# Substitutions in a minibinder against an acyl-CoA transferase

A phenylalanine at the end of a helix stands out in this site on an acyl-CoA transferase from Gammaproteobacteria. Around it, a 70-residue helical minibinder meets a mix of nonpolar and charged side chains. All structures and binding outcomes here are computed, and none is measured in the laboratory.

Target: MHPQRVVVVPRSRFRVLSTYLMLVSASIFAEQAPIPAEAPIPIVPSETRFEPSANGYVARIELNSPEEIRRALLRAEEFHSRFPSQSAEAPLAMVLHGPEVAIFLKENYAEHKDIVDLAARLSAFELIDIKVCRTRMGVLGRAPTELVPFVGTVPFGPLEIDRLLKQEKFVYF

Starting binder: DDEEDEESEEELEERLEELTEELLRRTGNRALAEFFLDAAEQNLETAVAKLERYLNSDQAREWSAFAAAA

Modelled complex:
């Protein structure tokens, strides 16, 4: 009785084509606009920071600067792009314990939108786990609920980094 | 069976399209949708699983509401 619209056939063909065309169109547009020599941050794998067989990687943040956080996020993104199998098996962590934790306060979002949006995407994909030190939050007089929702906390950031390096056998990236 | 594997991939591609449409509907976040689509080119099953997990998370709900208001 039913013409067997099983039809369902259509699902694949139609939707696949739509997705395909969208990706192709983006490529074409990109070529239309010759960008001047963009001096990109080296998205080339930074040396050997993502050594095989490490149990995980923790971001090295030493200057408490937004630029360091952005670069670490870009390195994590590039790691996934270039080494997706290794990236799937290796946790990446970022533990902030200085004044730069304020970057992830909701009230400062507009000032750091690019960095926070990048962090949000990588967290949504479960590529990187971002936590801030509750001791630092206490010094700032801020509660964890004031952080953007994808950022967690740890009791004391330096101890958590030490735990990751010594007990979990993480390496810096 | 190659045919069976291909159908599985087609089902995942359809699921990915459904999930990305839902993501865009909830958030309007094209950059995030594009990130998941790019990831799917490398590993379709993983990208679908992670996107589905994200859309079912409290994080997605809270972040979407906050970012849209900002």
């Amino acid at each position: 009785m039913h013409p067997q619209r099983v039809v369902v056939v259509p699902r694949s063909r139609f939707r696949v084509l739509s997705t395909y065309l969208m990706l192709v169109s983006a490529s074409i547009f990109a070529e239309q606009a010759p960008i001047p020599a963009e001096a990109p941050i080296p998205i080339v794998p930074s040396e050997t920071r993502f050594e095989p067989s490490a149990n995980g990687y923790v971001a090295r943040i030493e200057l408490n600067s937004p630029e360091e956080i952005r670069r670490a996020l870009l390195r994590a993104e590039e790691f996934h792009s270039r080494f997706p199998s290794q990236s799937a098996e290796a946790p990446l962590a970022m533990v902030l314990h200085g004044p730069e934790v304020a970057i992830f306060l909701k009230e400062n979002y507009a000032e750091h939108k690019d960095i926070v949006d990048l962090a949000a995407r990588l967290s949504a994909f479960e590529l990187i786990d971002i936590k801030v030190c509750r001791t630092r939050m206490g010094v700032l007089g801020r509660a964890p609920t004031e952080l953007v929702p994808f950022v967690g906390t740890v009791p004391f950031g330096p101890l958590e980094i030490d735990r990751l390096l010594k007990q979990e056998k993480f390496v810096y990236f | 069976d190659d045919e069976e594997d291909e159908e599985s991939e087609e089902e995942l591609e359809e699921r990915l399209e459904e999930l990305t449409e839902e993501l865009l509907r909830r958030t309007g976040n094209r950059a995030l949708a594009e990130f998941f689509l790019d990831a799917a080119e490398q590993n379709l099953e993983t990208a679908v699983a992670k996107l589905e997990r994200y859309l079912n998370s409290d994080q997605a709900r809270e972040w979407s509401a906050f970012a849209a208001a900002a």

That phenylalanine is target F125. The binder's second and third helices settle around it, while the fourth lies against target Y109, P149 and F150. Each round is compared with the baseline, the best design so far, which is initially the starting binder. Substituted positions always belong to the binder.

## Round 1: A to W at position 31, L to D at position 32

Both sit in the second helix, where A31 touches target R121 and L32 touches R121 and A124. The pair presumably makes the binder far inferior to the baseline.

The binder shifts: W31 rests against target E77, and D32 only grazes R121. Binder F36 loses target A124, and A39 loses F125. Added bulk, a charge replacing leucine, or both may disturb the close fit.

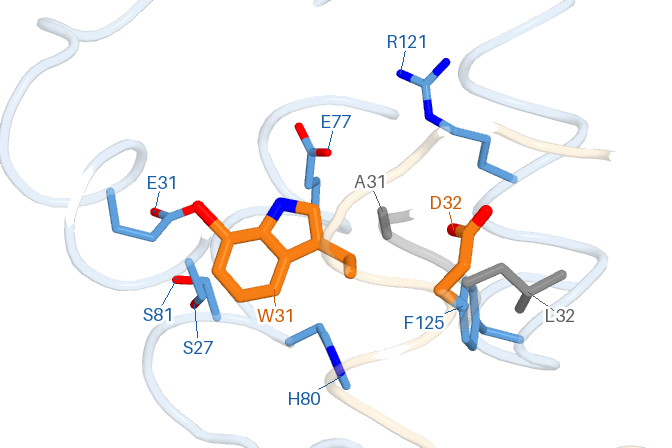
A to W at position 31 and L to D at position 32 near target E77 and R121, with the old binder overlaid on the new pose, old side chains gray, new ones orange and target residues blue. Only one of the repeated predictions is pictured each time, with dashes for its possible hydrogen bonds; the text follows the consensus of the predictions, so the two can differ.

## Round 2: E to D at position 11

E11, in the first helix, has no stable contact with the target. The predicted outcome of shortening it is no real change in binding.

The pose moves, but D11 also stays out of contact. Keeping the same charge away from the interface probably matters little, and the baseline stands.

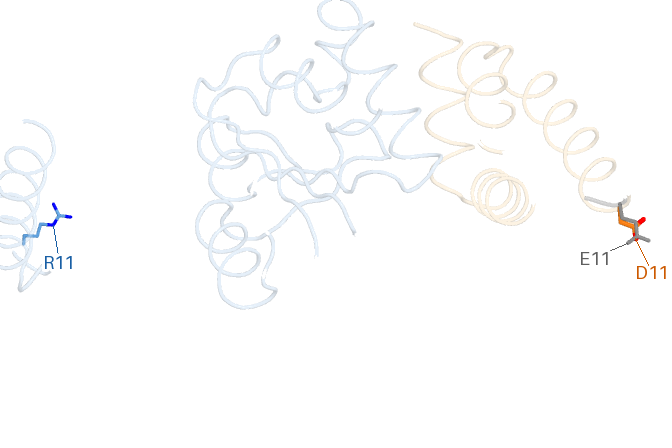
E to D at position 11, shown with target R11.

## Round 3: F to V at position 36, F to L at position 66

F36 in the second helix covers target A124 and F125, while F66 in the fourth meets K106 and Y109. At first look, the modelled pair seems to hurt binding badly.

In a shifted pose, V36 retains only F125, L66 trades Y109 for V148, and binder F35 picks up target L127. Both replacements remain hydrophobic, so the loss may reflect the size and flat shape of either ring.

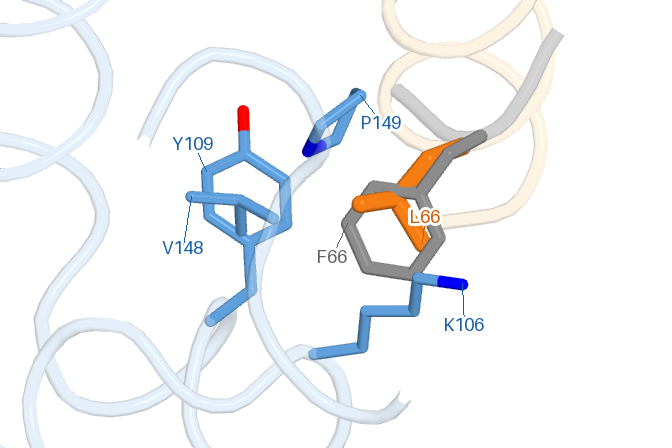
F to L at position 66, with target K106, Y109, V148 and P149.

## Round 4: E to K at position 11, A to E at position 39

E11 is off the interface, whereas A39 in the second helix sits against target F125. With these substitutions, the binder is expected to bind much less strongly.

K11 makes no stable contact. E39 keeps F125 and forms a hydrogen bond with target H80, but the binder moves and its F35 loses target L122. Crowding a carboxylate against an aromatic ring may cost more than the bond returns, although the charge reversal could contribute.

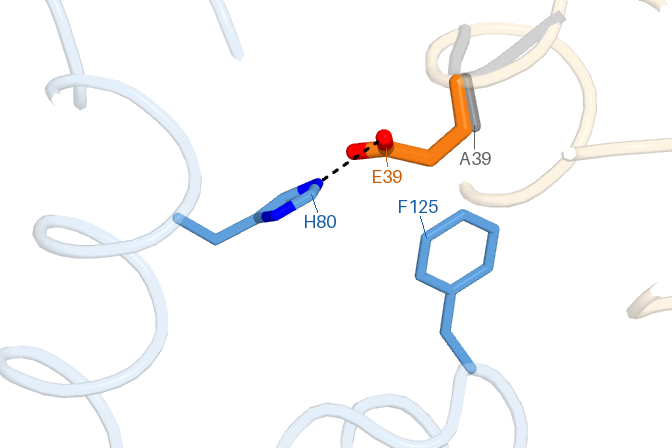
A to E at position 39 beside target H80 and F125, with the old binder overlaid on the new pose.

## Round 5: E to V at position 18, K to Y at position 50

E18 in the first helix has no lasting target contact. K50 in the third lies along target F125 and hydrogen-bonds to its backbone. What follows from the pair is severe predicted impairment.

The variant cannot be placed reliably, so its contacts are unknown. Tyrosine may be unable to reach the backbone as a flexible lysine does, but valine's share is unresolved.

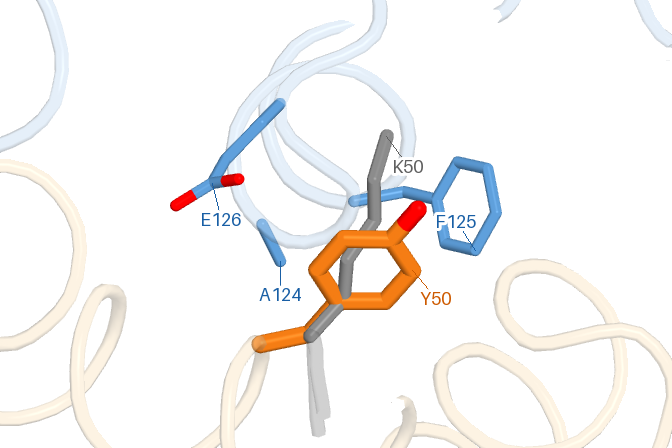
K to Y at position 50, overlaid on the earlier pose beside target A124, F125 and E126.

## Round 6: E to M at position 11, K to M at position 50

Methionine replaces both the noncontacting E11 and K50, the partner of target F125. This presumably leaves the binder well below the baseline.

Again no dependable pose emerges. Methionine resembles lysine's hydrocarbon stem but lacks its charged, hydrogen-bonding tip, suggesting that nonpolar contact is insufficient here. The substitution at position 11 prevents a firm attribution.

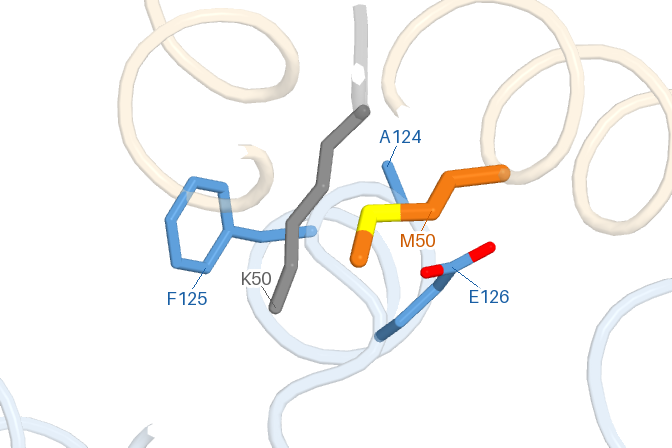
K to M at position 50, overlaid on the earlier pose near target F125 and E126.

## Round 7: R to Q at position 53, E to N at position 62

R53 in the third helix forms a salt bridge with target E126, and E62 in the fourth rests on P149. The computed outcome is a large loss of binding.

The binder's position becomes uncertain. Neutral glutamine cannot preserve the salt bridge, and the shorter asparagine may fall short of the proline. Either could account for the loss.

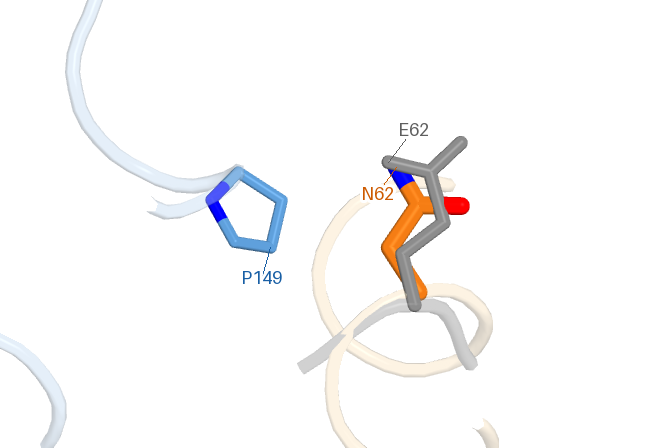
E to N at position 62, overlaid on the earlier pose beside target P149.

## Round 8: F to H at position 36, K to P at position 50

Both original residues touch target F125, and F36 also reaches A124. In the prediction, the pair seems very damaging to binding.

No convincing arrangement is found. Histidine brings polarity to a hydrophobic contact, while proline removes lysine's hydrogen bond and may distort the third helix.

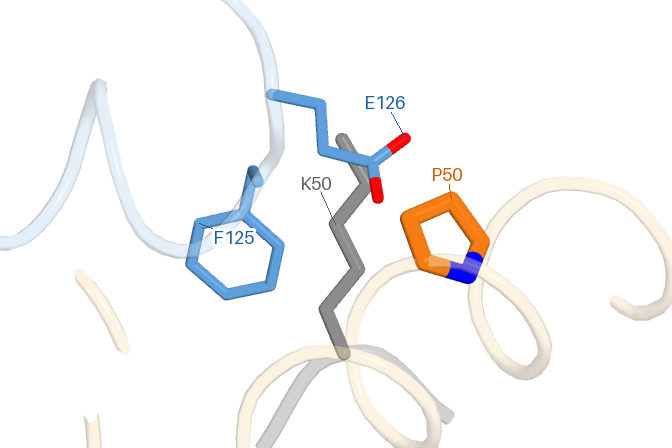
K to P at position 50, with target F125 and E126.

## Round 9: E to W at position 18, W to T at position 63

E18 lies outside the interface. W63, in the fourth helix, nestles among target Y109, V116, A120, V148, P149 and F150. So edited, the binder is predicted to bind far less strongly.

The complex has no well-defined pose. Threonine is probably too small to fill this hydrophobic pocket, though an effect of W18 cannot be excluded.

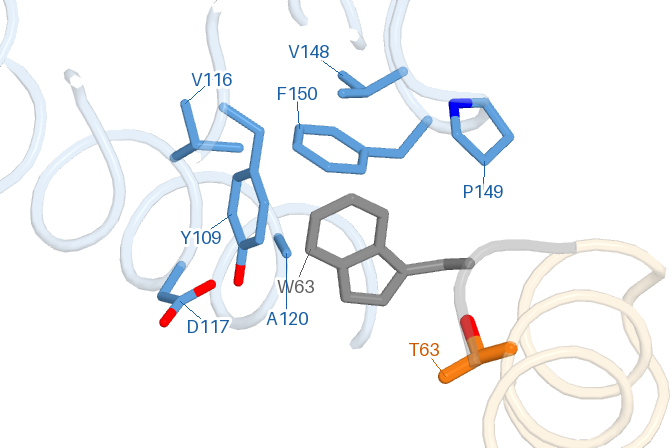
W to T at position 63, overlaid on the earlier pose among target Y109, V116, A120, V148, P149 and F150.

## Round 10: L to E at position 32, F to L at position 36

A helical turn apart, L32 and F36 share target A124 and extend to R121 and F125, respectively. The modelled consequence is a marked impairment of binding.

Placement is unreliable. Glutamate might seem suited to R121, but a charge is a poor cover for alanine, and leucine offers less surface than phenylalanine. Both may weaken the same patch.

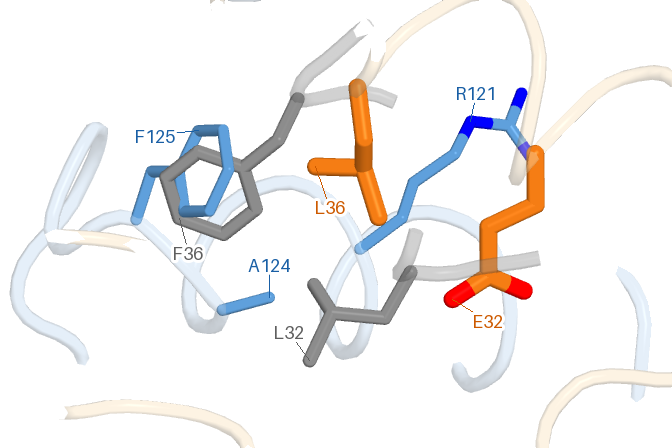
L to E at position 32 and F to L at position 36, with target R121, A124 and F125.

## Round 11: L to Y at position 32, K to D at position 50

L32 leans on target R121 and A124, and K50 bonds to the F125 backbone. These substitutions are predicted to make the binder much inferior to the baseline.

No trustworthy pose results. Tyrosine may overfill leucine's space, while aspartate cannot donate lysine's hydrogen bond and would bring negative charge near target E126.

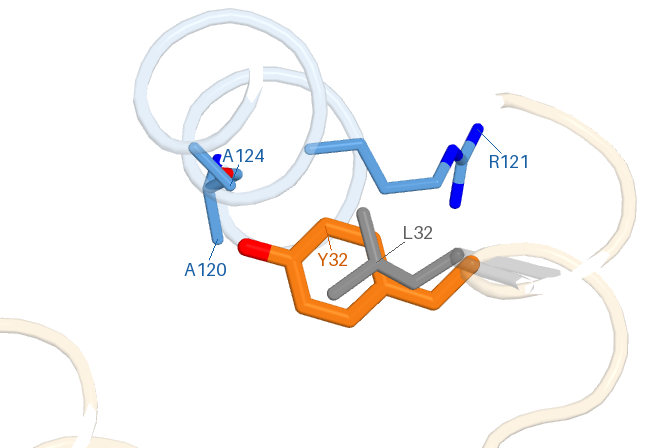
L to Y at position 32, overlaid on the earlier pose near target A120, R121 and A124.

## Round 12: F to L at position 36, E to D at position 62

F36 contacts target A124 and F125, and E62 contacts P149. The expected outcome is a steep loss of binding.

The binder again lacks a secure placement, although both substitutions are conservative. Every variant lacking F36 fares poorly, which suggests that its ring matters, but each also carries another substitution.

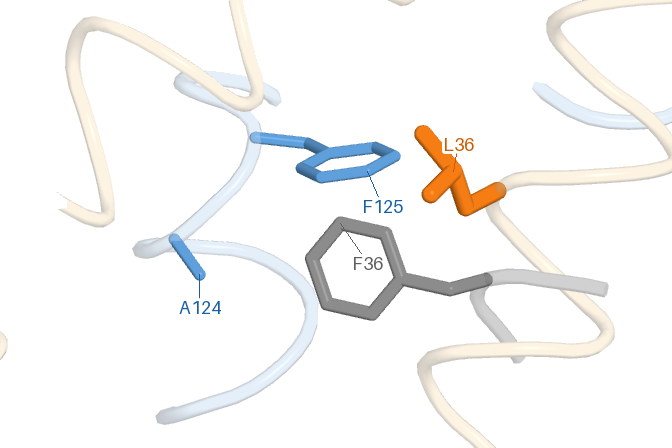
F to L at position 36, with target A124 and F125.

## Round 13: K to F at position 50

This round changes only K50, which touches both the side chain and backbone of target F125. On a first reading of the prediction, phenylalanine seems to hurt binding greatly.

No reliable pose remains, and this time the loss belongs to one position. Tyrosine, methionine, proline, aspartate and phenylalanine all lack lysine's flexible, positively charged amine. That group probably secures the binder at an exposed backbone carbonyl near the target helix's end.

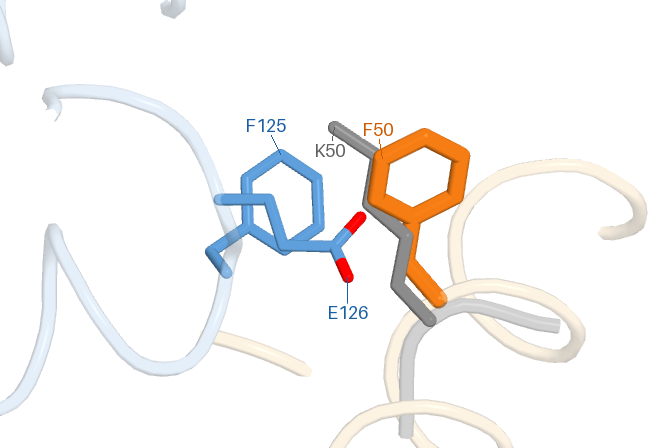
K to F at position 50, overlaid on the earlier pose beside target F125 and E126.

## Round 14: R to E at position 26, Q to E at position 59

R26 in the first helix has no stable target contact, while Q59 in the fourth touches target F150. With both changed to glutamate, the binder is predicted to bind more strongly, and this design becomes the baseline.

The pose adjusts, with E26 out of contact and E59 still on F150. These contacts do not explain the gain. The added negative charge may suit a site bearing lysines and arginine, but neither substitution is tested alone.

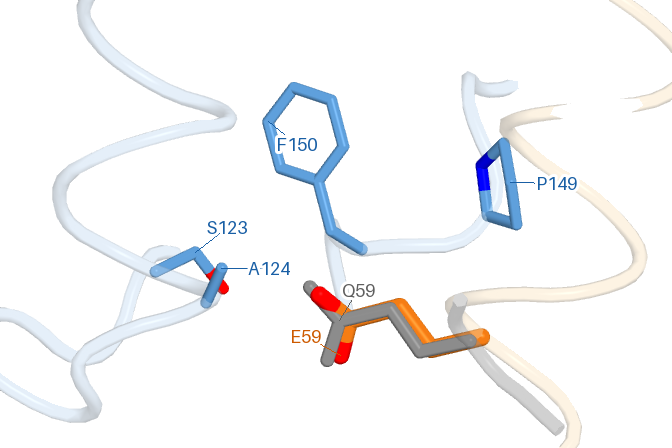
Q to E at position 59, with target S123, A124, P149 and F150.

## Round 15: A to R at position 67

A67, in the fourth helix one turn beyond W63, makes no steady contact. What follows from lengthening it to arginine is a predicted enhancement, and R67 joins the baseline.

The binder repositions, and R67 forms a hydrogen bond with target Y109 and a salt bridge with D117. Its long side chain apparently reaches polar partners at the rim of the tryptophan pocket that alanine cannot.

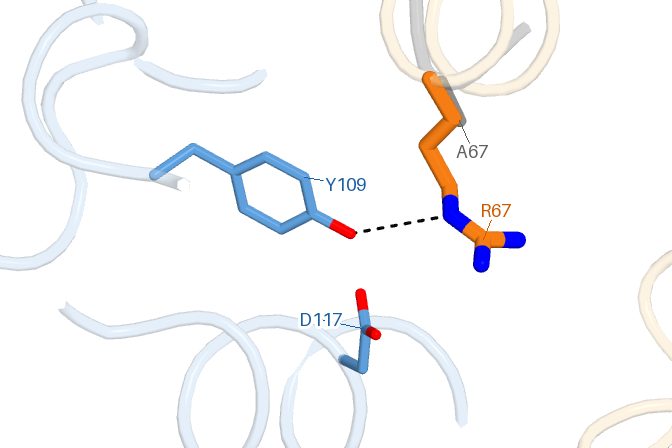
A to R at position 67 beside target Y109 and D117, with the old binder overlaid on the new pose.

## Round 16: R to Q at position 25

R25 in the first helix has no persistent target contact. Glutamine presumably leaves the binder on par with the baseline, and is not carried forward.

Q25 likewise makes no lasting contact, despite a shift in pose. Removing positive charge is therefore not automatically favorable in these predictions.

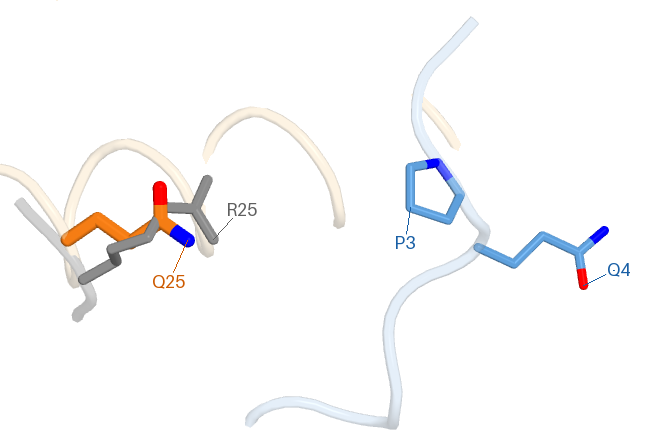
R to Q at position 25, shown with target P3 and Q4.

## Round 17: L to W at position 37, Q to I at position 42

Both lie in the second helix. In the baseline, L37 brushes target F14, while Q42 touches P84 and hydrogen-bonds to the S81 backbone. The computed outcome is a gain in binding, and both substitutions are kept.

In the shifted pose, W37 has no stable target contact, and I42 retains P84 without the hydrogen bond. Isoleucine may suit proline's nonpolar ring better, or tryptophan may act indirectly. Their contributions cannot be separated.

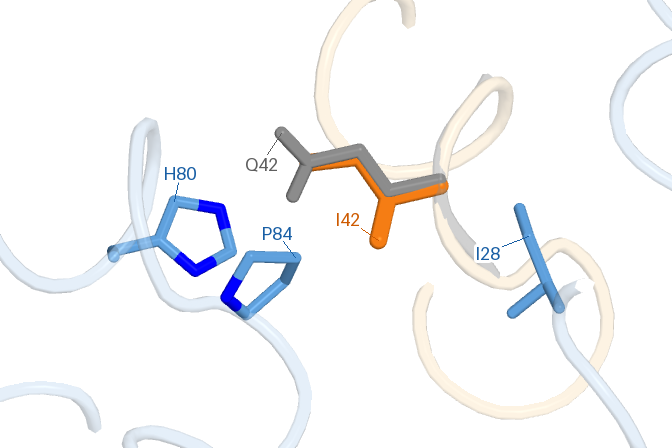
Q to I at position 42 near target I28, H80 and P84, with the old binder overlaid on the new pose.

## The final design

The best design overall comes from round 17 and carries E26, W37, I42, E59 and R67. It is predicted to bind far better than the starting binder, with a confidently modelled interface. Binder E59 now also touches target P149, and R67 keeps its polar bonds despite lying near the like charge of target K113.

Final binder: DDEEDEESEEELEERLEELTEELLRETGNRALAEFFWDAAEINLETAVAKLERYLNSDEAREWSAFRAAA

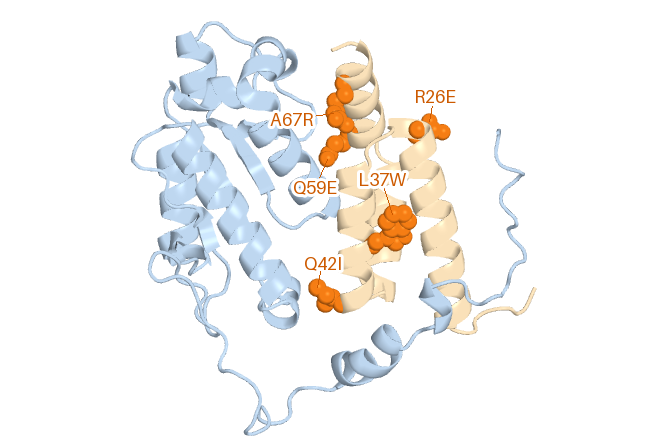
The final complex, with the target pale blue, the binder pale orange and side chains differing from the start as orange spheres.

## What this target wants from a binder

The predictions favor a close hydrophobic fit over target R121, L122, A124 and F125. The binder supplies small alanines at positions 31 and 39, leucine at 32, and aromatic rings at 35, 36 and 54. Lysine at 50, bonded to the F125 backbone, is the best-supported requirement, with R53 pairing with target E126 alongside.

The pocket between target Y109 and F150 appears to want tryptophan at binder position 63, flanked by phenylalanine at 66. Arginine at 67 gives the only gain traced to a single substitution. Isoleucine at 42 and glutamates at 59 and 62 suit the edges, though the evidence for them comes from paired substitutions.

The predictions argue against replacing K50 and, less directly, against shrinking the contacting aromatics, removing the R53 salt bridge, or adding bulk or charge at positions 31, 32 and 39. They favor keeping both hydrophobic patches intact and adding polar contacts at the rim.